Client: One glutamate on a target helix takes hydrogen bonds from the backbone of three consecutive binder residues. The target is a chemotaxis phosphatase CheX-like domain-containing protein from Eubacteriales: MKPAIDVNYINPFLMSTMSIFESMVQTKLGVGKPAAGELKFENSMFIIQVGITGQMKGQVLLVIPQENAKKIASSMMCGMQVEELDEISRSALGELGNMIMGNTATLFSNQGIIIDITPPLSMSGNKLILQADIQSIRVPMLLEGEEFFSIYICVSKN

The starting design is a 69-residue minibinder: QEIVLPGGLRARSADGGEVDVWEVEHASIAPLMRELRDKGLLDDEVMDRLRRLSARDAVAFMREVLAEN

This is the structural model for those sequences.
Amino acid sequence: MKPAIDVNYINPFLMSTMSIFESMVQTKLGVGKPAAGELKFENSMFIIQVGITGQMKGQVLLVIPQENAKKIASSMMCGMQVEELDEISRSALGELGNMIMGNTATLFSNQGIIIDITPPLSMSGNKLILQADIQSIRVPMLLEGEEFFSIYICVSKN
Amino acid sequence: QEIVLPGGLRARSADGGEVDVWEVEHASIAPLMRELRDKGLLDDEVMDRLRRLSARDAVAFMREVLAEN
Repeated sequence: MKPAIDVNYINPFLMSTMSIFESMVQTKLGVGKPAAGELKFENSMFIIQVGITGQMKGQVLLVIPQENAKKIASSMMCGMQVEELDEISRSALGELGNMIMGNTATLFSNQGIIIDITPPLSMSGNKLILQADIQSIRVPMLLEGEEFFSIYICVSKN
Repeated sequence: QEIVLPGGLRARSADGGEVDVWEVEHASIAPLMRELRDKGLLDDEVMDRLRRLSARDAVAFMREVLAEN
């Protein structure tokens, strides 16, 4: 049986992503339509993974085309030019993931749902295939109507 | 070659290529750079220095600049 997509279940992740991008990246994101998502990518991606434990379990993935990740890192670093995603750039992108998930944890706490987040991991590669134990929900995040990156929400109640 | 990550996540490249993975630590880069900018301390020399440092050394350097100003 496929679970129905419950927007109340995913909204804290989306609201946090939009809020943190506006404040930290100076970028106003639109939200595409959530759908069951396959974790198979044809292009070079930079992926930020943040784990969730507590009353929910799993992880969230920010799946970002490499060139867009450079733009995000540059914006977070006060316009520093980013030619390659080096250690400083990856640190800035990890901070983004941590801020998004920290804000998400606060929103869930306001609803009486207590979660903890793990330190972010990042990964990169070409033609990545990921497999999660929990069905993922993909939400395209839009810049001026076009997909800028996707957030994959791979969580369930404990 | 398949890599196993926390939370049961598995990752590989479809063409057998490399999957690079990093733990993200010392995550004060963006806040410290913003603080330096707001205080007028993030000039071209500081930016050039930061491009050549590790994340740990960049944090230490920025904290030293803030402490001296």

Consultant: That is target E95, at the start of the binder's first helix. Two binder strands also pair with the target's sheet. All structures and outcomes here are computed, from models assessed at the interface, and none is measured.

Client: The first candidate mutates the binder with L9→F/A30→D/R51→Q. L9 rests on target L130 and A132, A30 touches M76 and bonds to E95, and R51 lies against M80.

Consultant: Predicted affinity decreases sharply. F9 reaches more of the target, but D30 and Q51 hold no lasting contact. Aspartate may be repelled by E95, though the three effects cannot be separated.

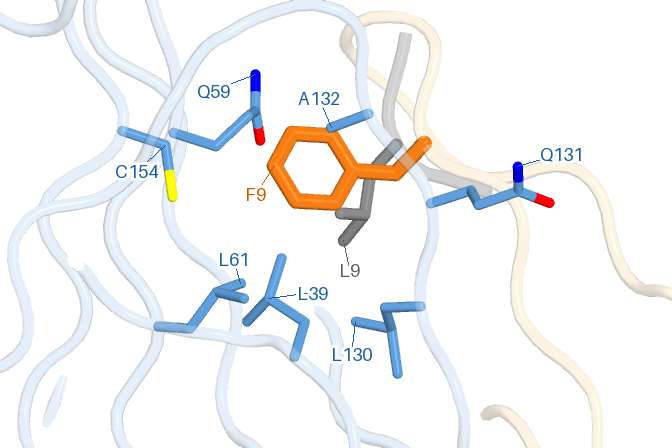
L9→F near target L61, L130 and A132, with the old side chain gray, the new one orange and target residues blue. Only one of the repeated predictions is pictured each time, with dashes for its possible hydrogen bonds; some don't hold up in repeat predictions, and the text doesn't count them.

Client: What about P31→R? The proline only grazes target E95.

Consultant: It increases predicted affinity and becomes the best design so far. R31 bonds to E95 through its backbone, probably because it has the amide hydrogen proline lacks. Positive charge may help too.

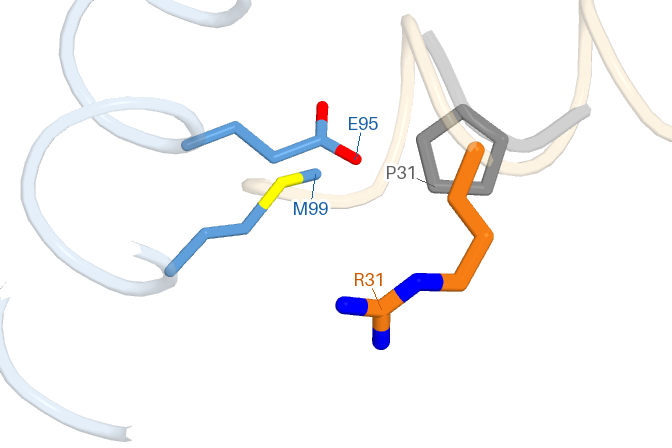
P31→R beside target E95 and M99.

Client: And W22→E on that design? W22 covers target R90, M123 and S124, and pairs with the S122 backbone.

Consultant: Predicted affinity holds level, so W22 stays. Glutamate keeps the pairing and forms a salt bridge with R90, perhaps offsetting lost packing and the like charge of nearby target E87.

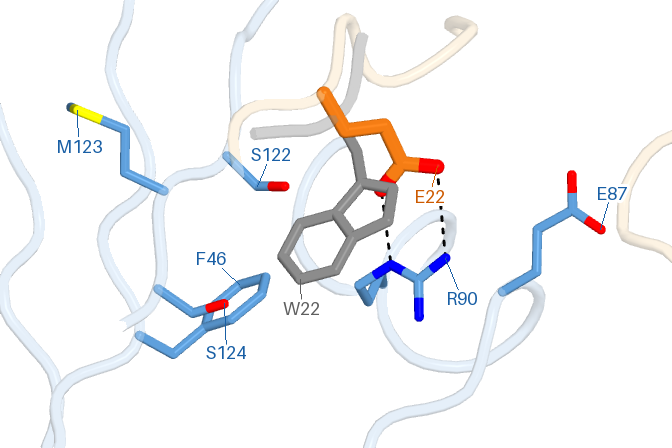
W22→E with target E87, R90 and S122.

Client: Take R12→E/R31→W/A55→G. R12 and A55 pack against target I129 and E87 respectively and bond to them through the backbone, while R31 bonds to E95.

Consultant: Together they decrease predicted affinity. All three backbone bonds survive, but positions 12 and 55 lose their packing. That, or removing two positive charges, could be responsible.

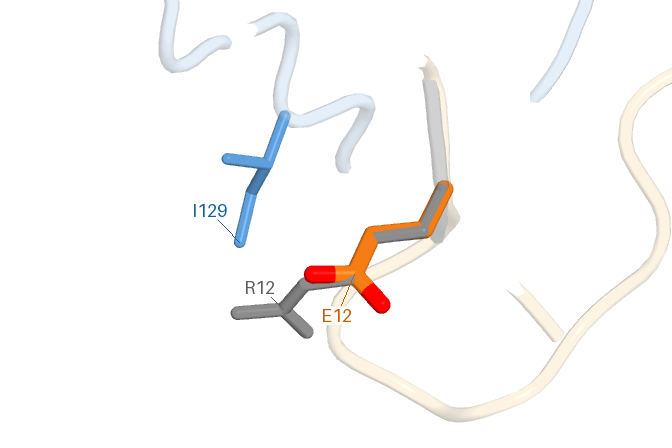
R12→E next to target I129.

Client: How does G8→Y/S13→V/I29→T fare? G8 skims target Q131 and D133, S13 bonds to the N126 backbone, and I29 touches M77 and I88 while bonding to E95.

Consultant: Predicted affinity decreases. Y8 adds little, V13 loses its hydrogen bond, and T29 trades its contacts for a bond to target S91. Polar threonine may suit that greasy patch poorly, but it is not tested alone.

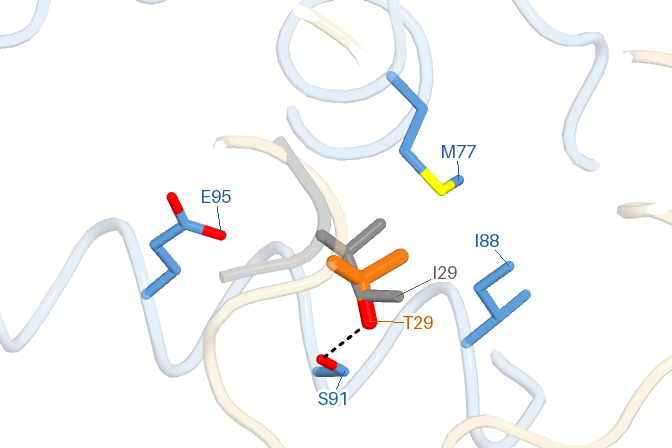
I29→T among target M77, I88, S91 and E95.

Client: What does V24→D do? The valine sits against target S91, G94, P120 and L121, with a backbone bond to P120.

Consultant: There is a decrease in predicted affinity. Aspartate only brushes P119 and P120, and the bond is gone. In this setting, a charge seems unable to replace valine's packing.

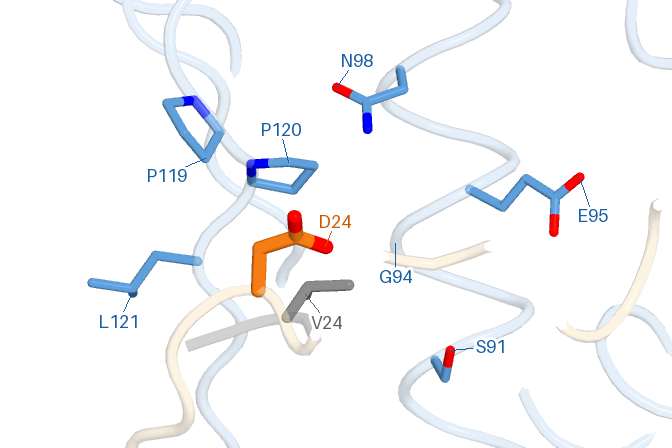
V24→D near target S91, G94, P120 and L121.

Client: And R12→Q, where arginine pairs with target I129 and leans on it?

Consultant: Predicted affinity is essentially unchanged. Glutamine loses the packing but keeps the backbone bond, which suggests the pairing matters more.

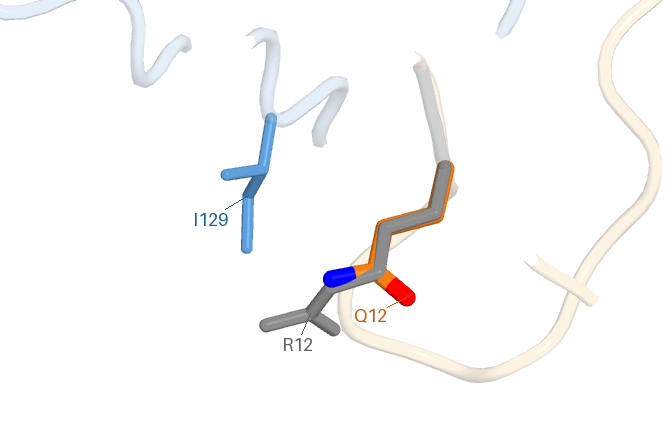
R12→Q beside target I129.

Client: Consider L5→F/V19→T/A55→R. L5 lies on target L121 and M123, V19 on L128, and A55 on E87.

Consultant: Predicted affinity decreases steeply. F5 and T19 keep their partners, and R55 even gains a salt bridge with E87. Elsewhere, binder P6 loses its bond to target Q49, and I29 leaves M77. Bulkier side chains may be displacing the binder.

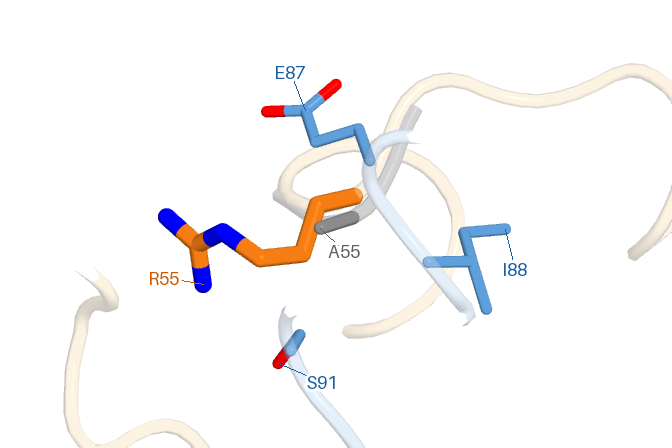
A55→R with target E87, I88 and S91.

Client: What about G8→N/R12→Y/R34→L? G8 is just within reach of target D133, R12 pairs with I129, and R34 packs on target M24 and bonds to its backbone.

Consultant: The set leaves predicted affinity about where it was. N8 bonds to D133 and Y12 preserves arginine's contacts, while L34 loses M24. Gains and losses may cancel.

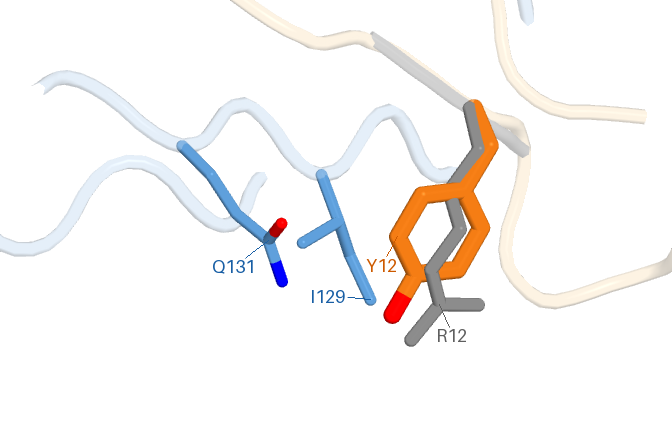
R12→Y near target I129 and Q131.

Client: Then V24→D/A27→L/R34→Q? V24 occupies the spot by target G94 and P120, A27 touches E95, and R34 holds target M24.

Consultant: Predicted affinity increases, making this the best design so far. D24 now keeps the P120 bond and packs against G94 and P120, while L27 makes only glancing contact. Q34 bonds to the backbones of target M24 and M76, and binder R31 gains M99. Since V24→D alone decreases predicted affinity, its companions probably compensate or help it settle.

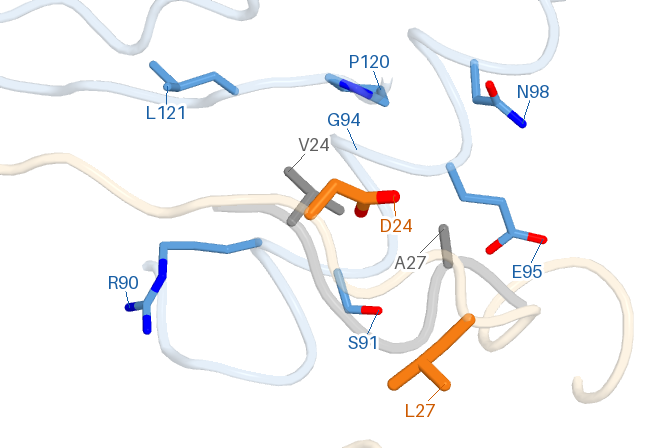
V24→D and A27→L near target S91, G94, E95 and P120.

Client: From that design, how does I29→V do? I29 spans target M77 and I88 and bonds to E95.

Consultant: Predicted affinity scarcely moves, and I29 stays. Valine loses M77 but keeps I88 and the backbone bond, which apparently suffice.

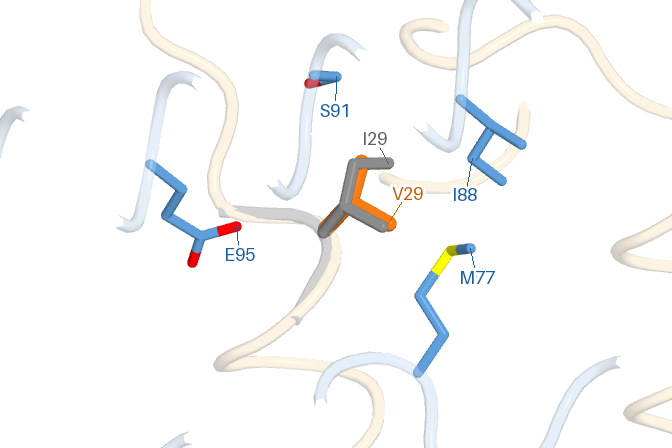
I29→V among target M77, I88 and E95.

Client: And L42→S? That loop leucine touches only target C78.

Consultant: The result is a large decrease in predicted affinity. Serine makes no steady contact, and binder I29 and D24 lose M77 and G94. Leucine may both cover C78 and brace the binder's helices.

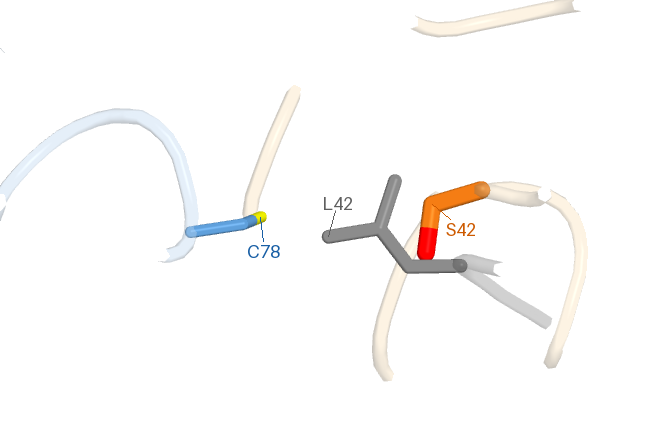
L42→S beside target C78.

Client: What of G8→P/R12→E/E23→R? G8 and E23 are at the fringes of target D133 and L121 respectively, and R12 pairs with I129.

Consultant: Predicted affinity decreases markedly. P8 gains a backbone bond to target Q59, E12 keeps its pairing, and R23 stays peripheral. Binder P6 and A11 lose L121 and L130, so proline may distort the hairpin, though the other mutations could contribute.

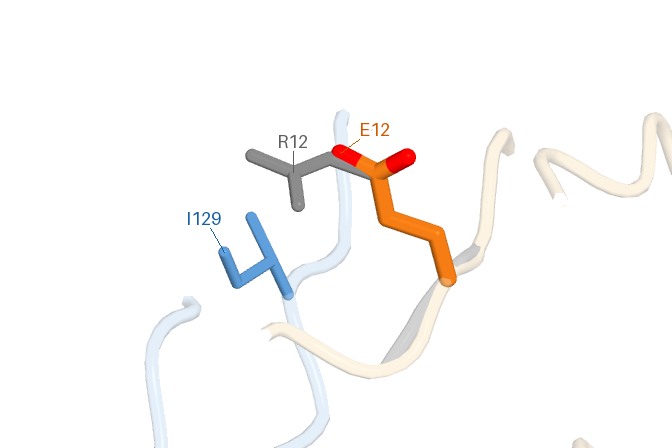
R12→E against target I129.

Client: How about L27→V? Leucine has only faint contact with target S91 and E95.

Consultant: This decreases predicted affinity. Valine's contacts are equally faint, so they do not explain it. Binder D24 loses G94 and D15 loses its N126 bond, hinting at a shift in the loops.

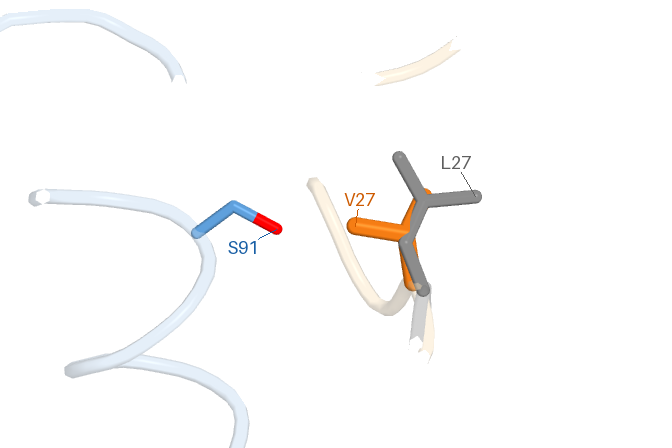
L27→V near target S91.

Client: Take G7→F/V21→A/A30→L. G7 is loosely beside target Q59, V21 rests on L121, and A30 touches M76 and bonds to E95.

Consultant: Predicted affinity decreases heavily. F7 and L30 both gain contacts, but A21 pulls back from L121 and binder R31 loses its backbone bond to E95. Leucine may crowd the start of the helix, although its effect is not isolated.

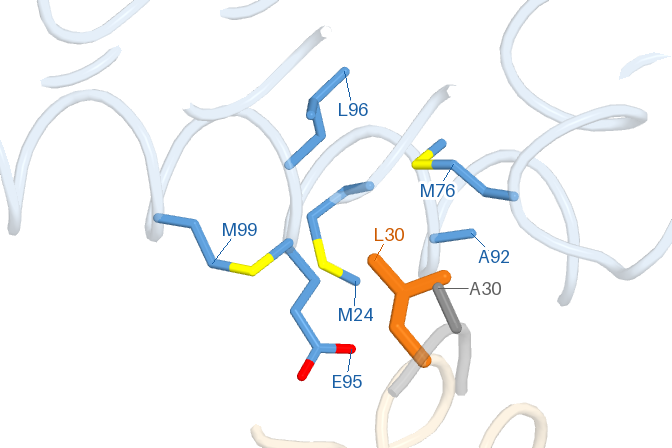
A30→L among target M24, M76, A92 and E95.

Client: And A55→H, where alanine packs against target E87 and bonds to it through the backbone?

Consultant: Here predicted affinity decreases. Histidine reaches I88 and bonds to S91, but gives up the backbone bond to E87. The ring probably prevents alanine's close approach.

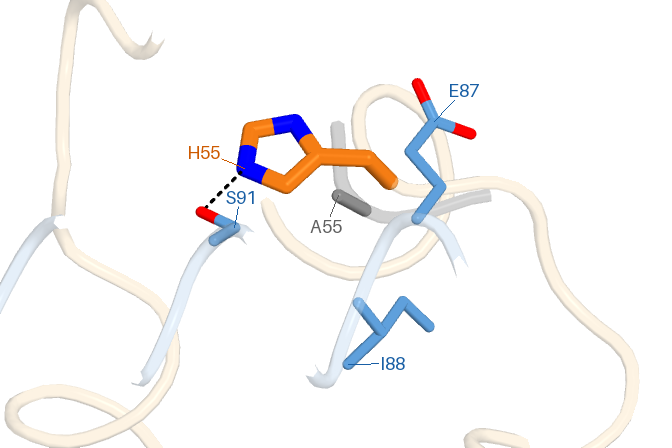
A55→H with target E87, I88 and S91.

Client: What does I29→L do to the contacts with target M77, I88 and E95?

Consultant: Predicted affinity stays about the same, so the mutation is not kept. Leucine retains all three, suggesting that hydrophobic character counts more than exact shape.

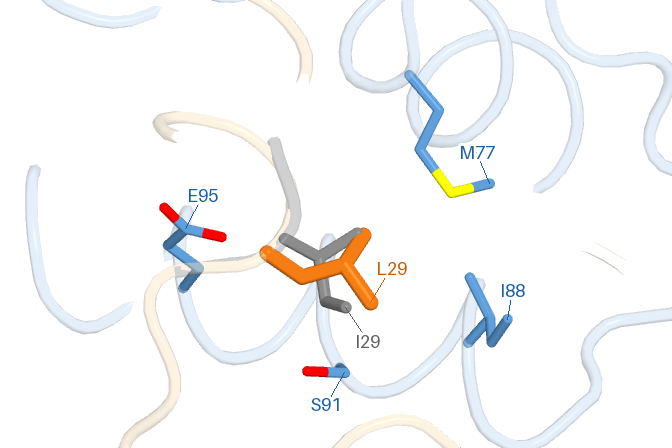
I29→L among target M77, I88 and E95.

Client: Consider G7→R/R12→M/V19→I. G7 hardly meets the target, R12 pairs with I129, and V19 lies on L128.

Consultant: There is no real change in predicted affinity. R7 reaches target G51 and T118 and bonds to Q59, M12 keeps the pairing, and I19 keeps L128. Binder L5 loses L121, possibly offsetting the gains.

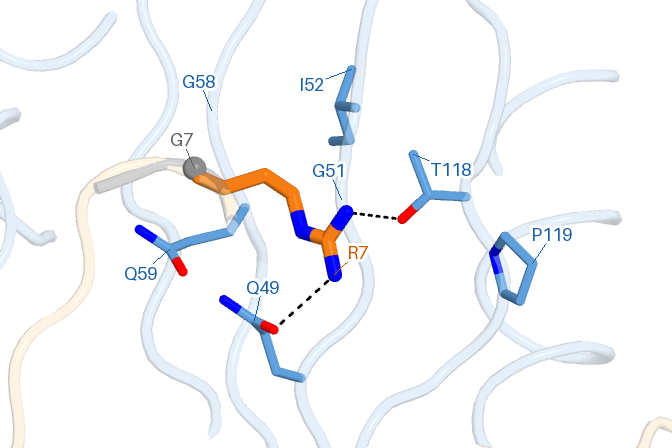
G7→R near target G51, Q59 and T118.

Client: And A55→W, replacing the alanine tucked against target E87?

Consultant: Predicted affinity decreases greatly. Tryptophan still touches and bonds to E87, but the original backbone bond goes, and binder D15, W22 and D24 each lose a contact. Its bulk likely nudges the binder out of place.

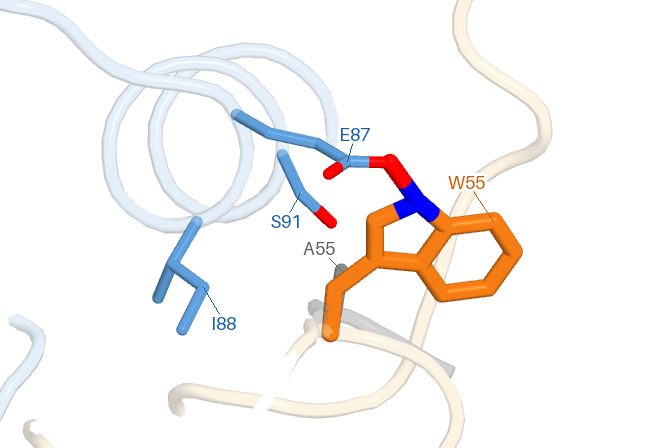
A55→W beside target E87, I88 and S91.

Client: Which design is best overall?

Consultant: The one carrying V24→D/A27→L/P31→R/R34→Q. Its modelled interface is confident, with R31 also forming a salt bridge to E95, and its predicted affinity is far above the start: QEIVLPGGLRARSADGGEVDVWEDEHLSIARLMQELRDKGLLDDEVMDRLRRLSARDAVAFMREVLAEN

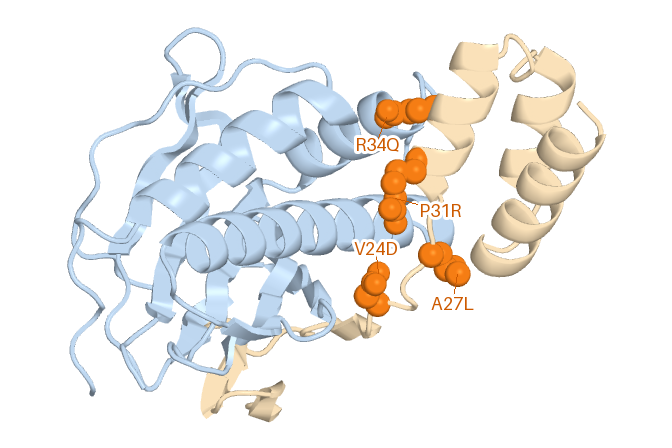
The final complex, with the target pale blue, the binder pale orange and side chains that differ from the start as orange spheres.

Client: So what does this target want from a binder?

Consultant: The predictions favor backbone pairing with target S122, S124, K127, I129 and Q131, with hydrophobic binder residues at 5, 9, 19 and 21 covering L121, M123, L128 and L130. Side chains at 12 and 22 have some freedom while the pairing holds.

Target E95 favors free backbone amides at binder positions 29 to 31, with arginine preferred to proline at 31. Position 29 accepts isoleucine, leucine or valine against I88. Leucine is favored at 42, over C78, and beats valine at 27. Glutamine at 34 bonds to the target backbone, though its benefit is seen only in combination, and aspartate at 24 depends on its companions.

The predictions argue against serine at 42 and bulk at 55, where alanine fits best. Replacing A30 also looks risky, although that evidence comes only from combined mutations. Extra contacts seem to bring little when they disturb existing backbone bonds.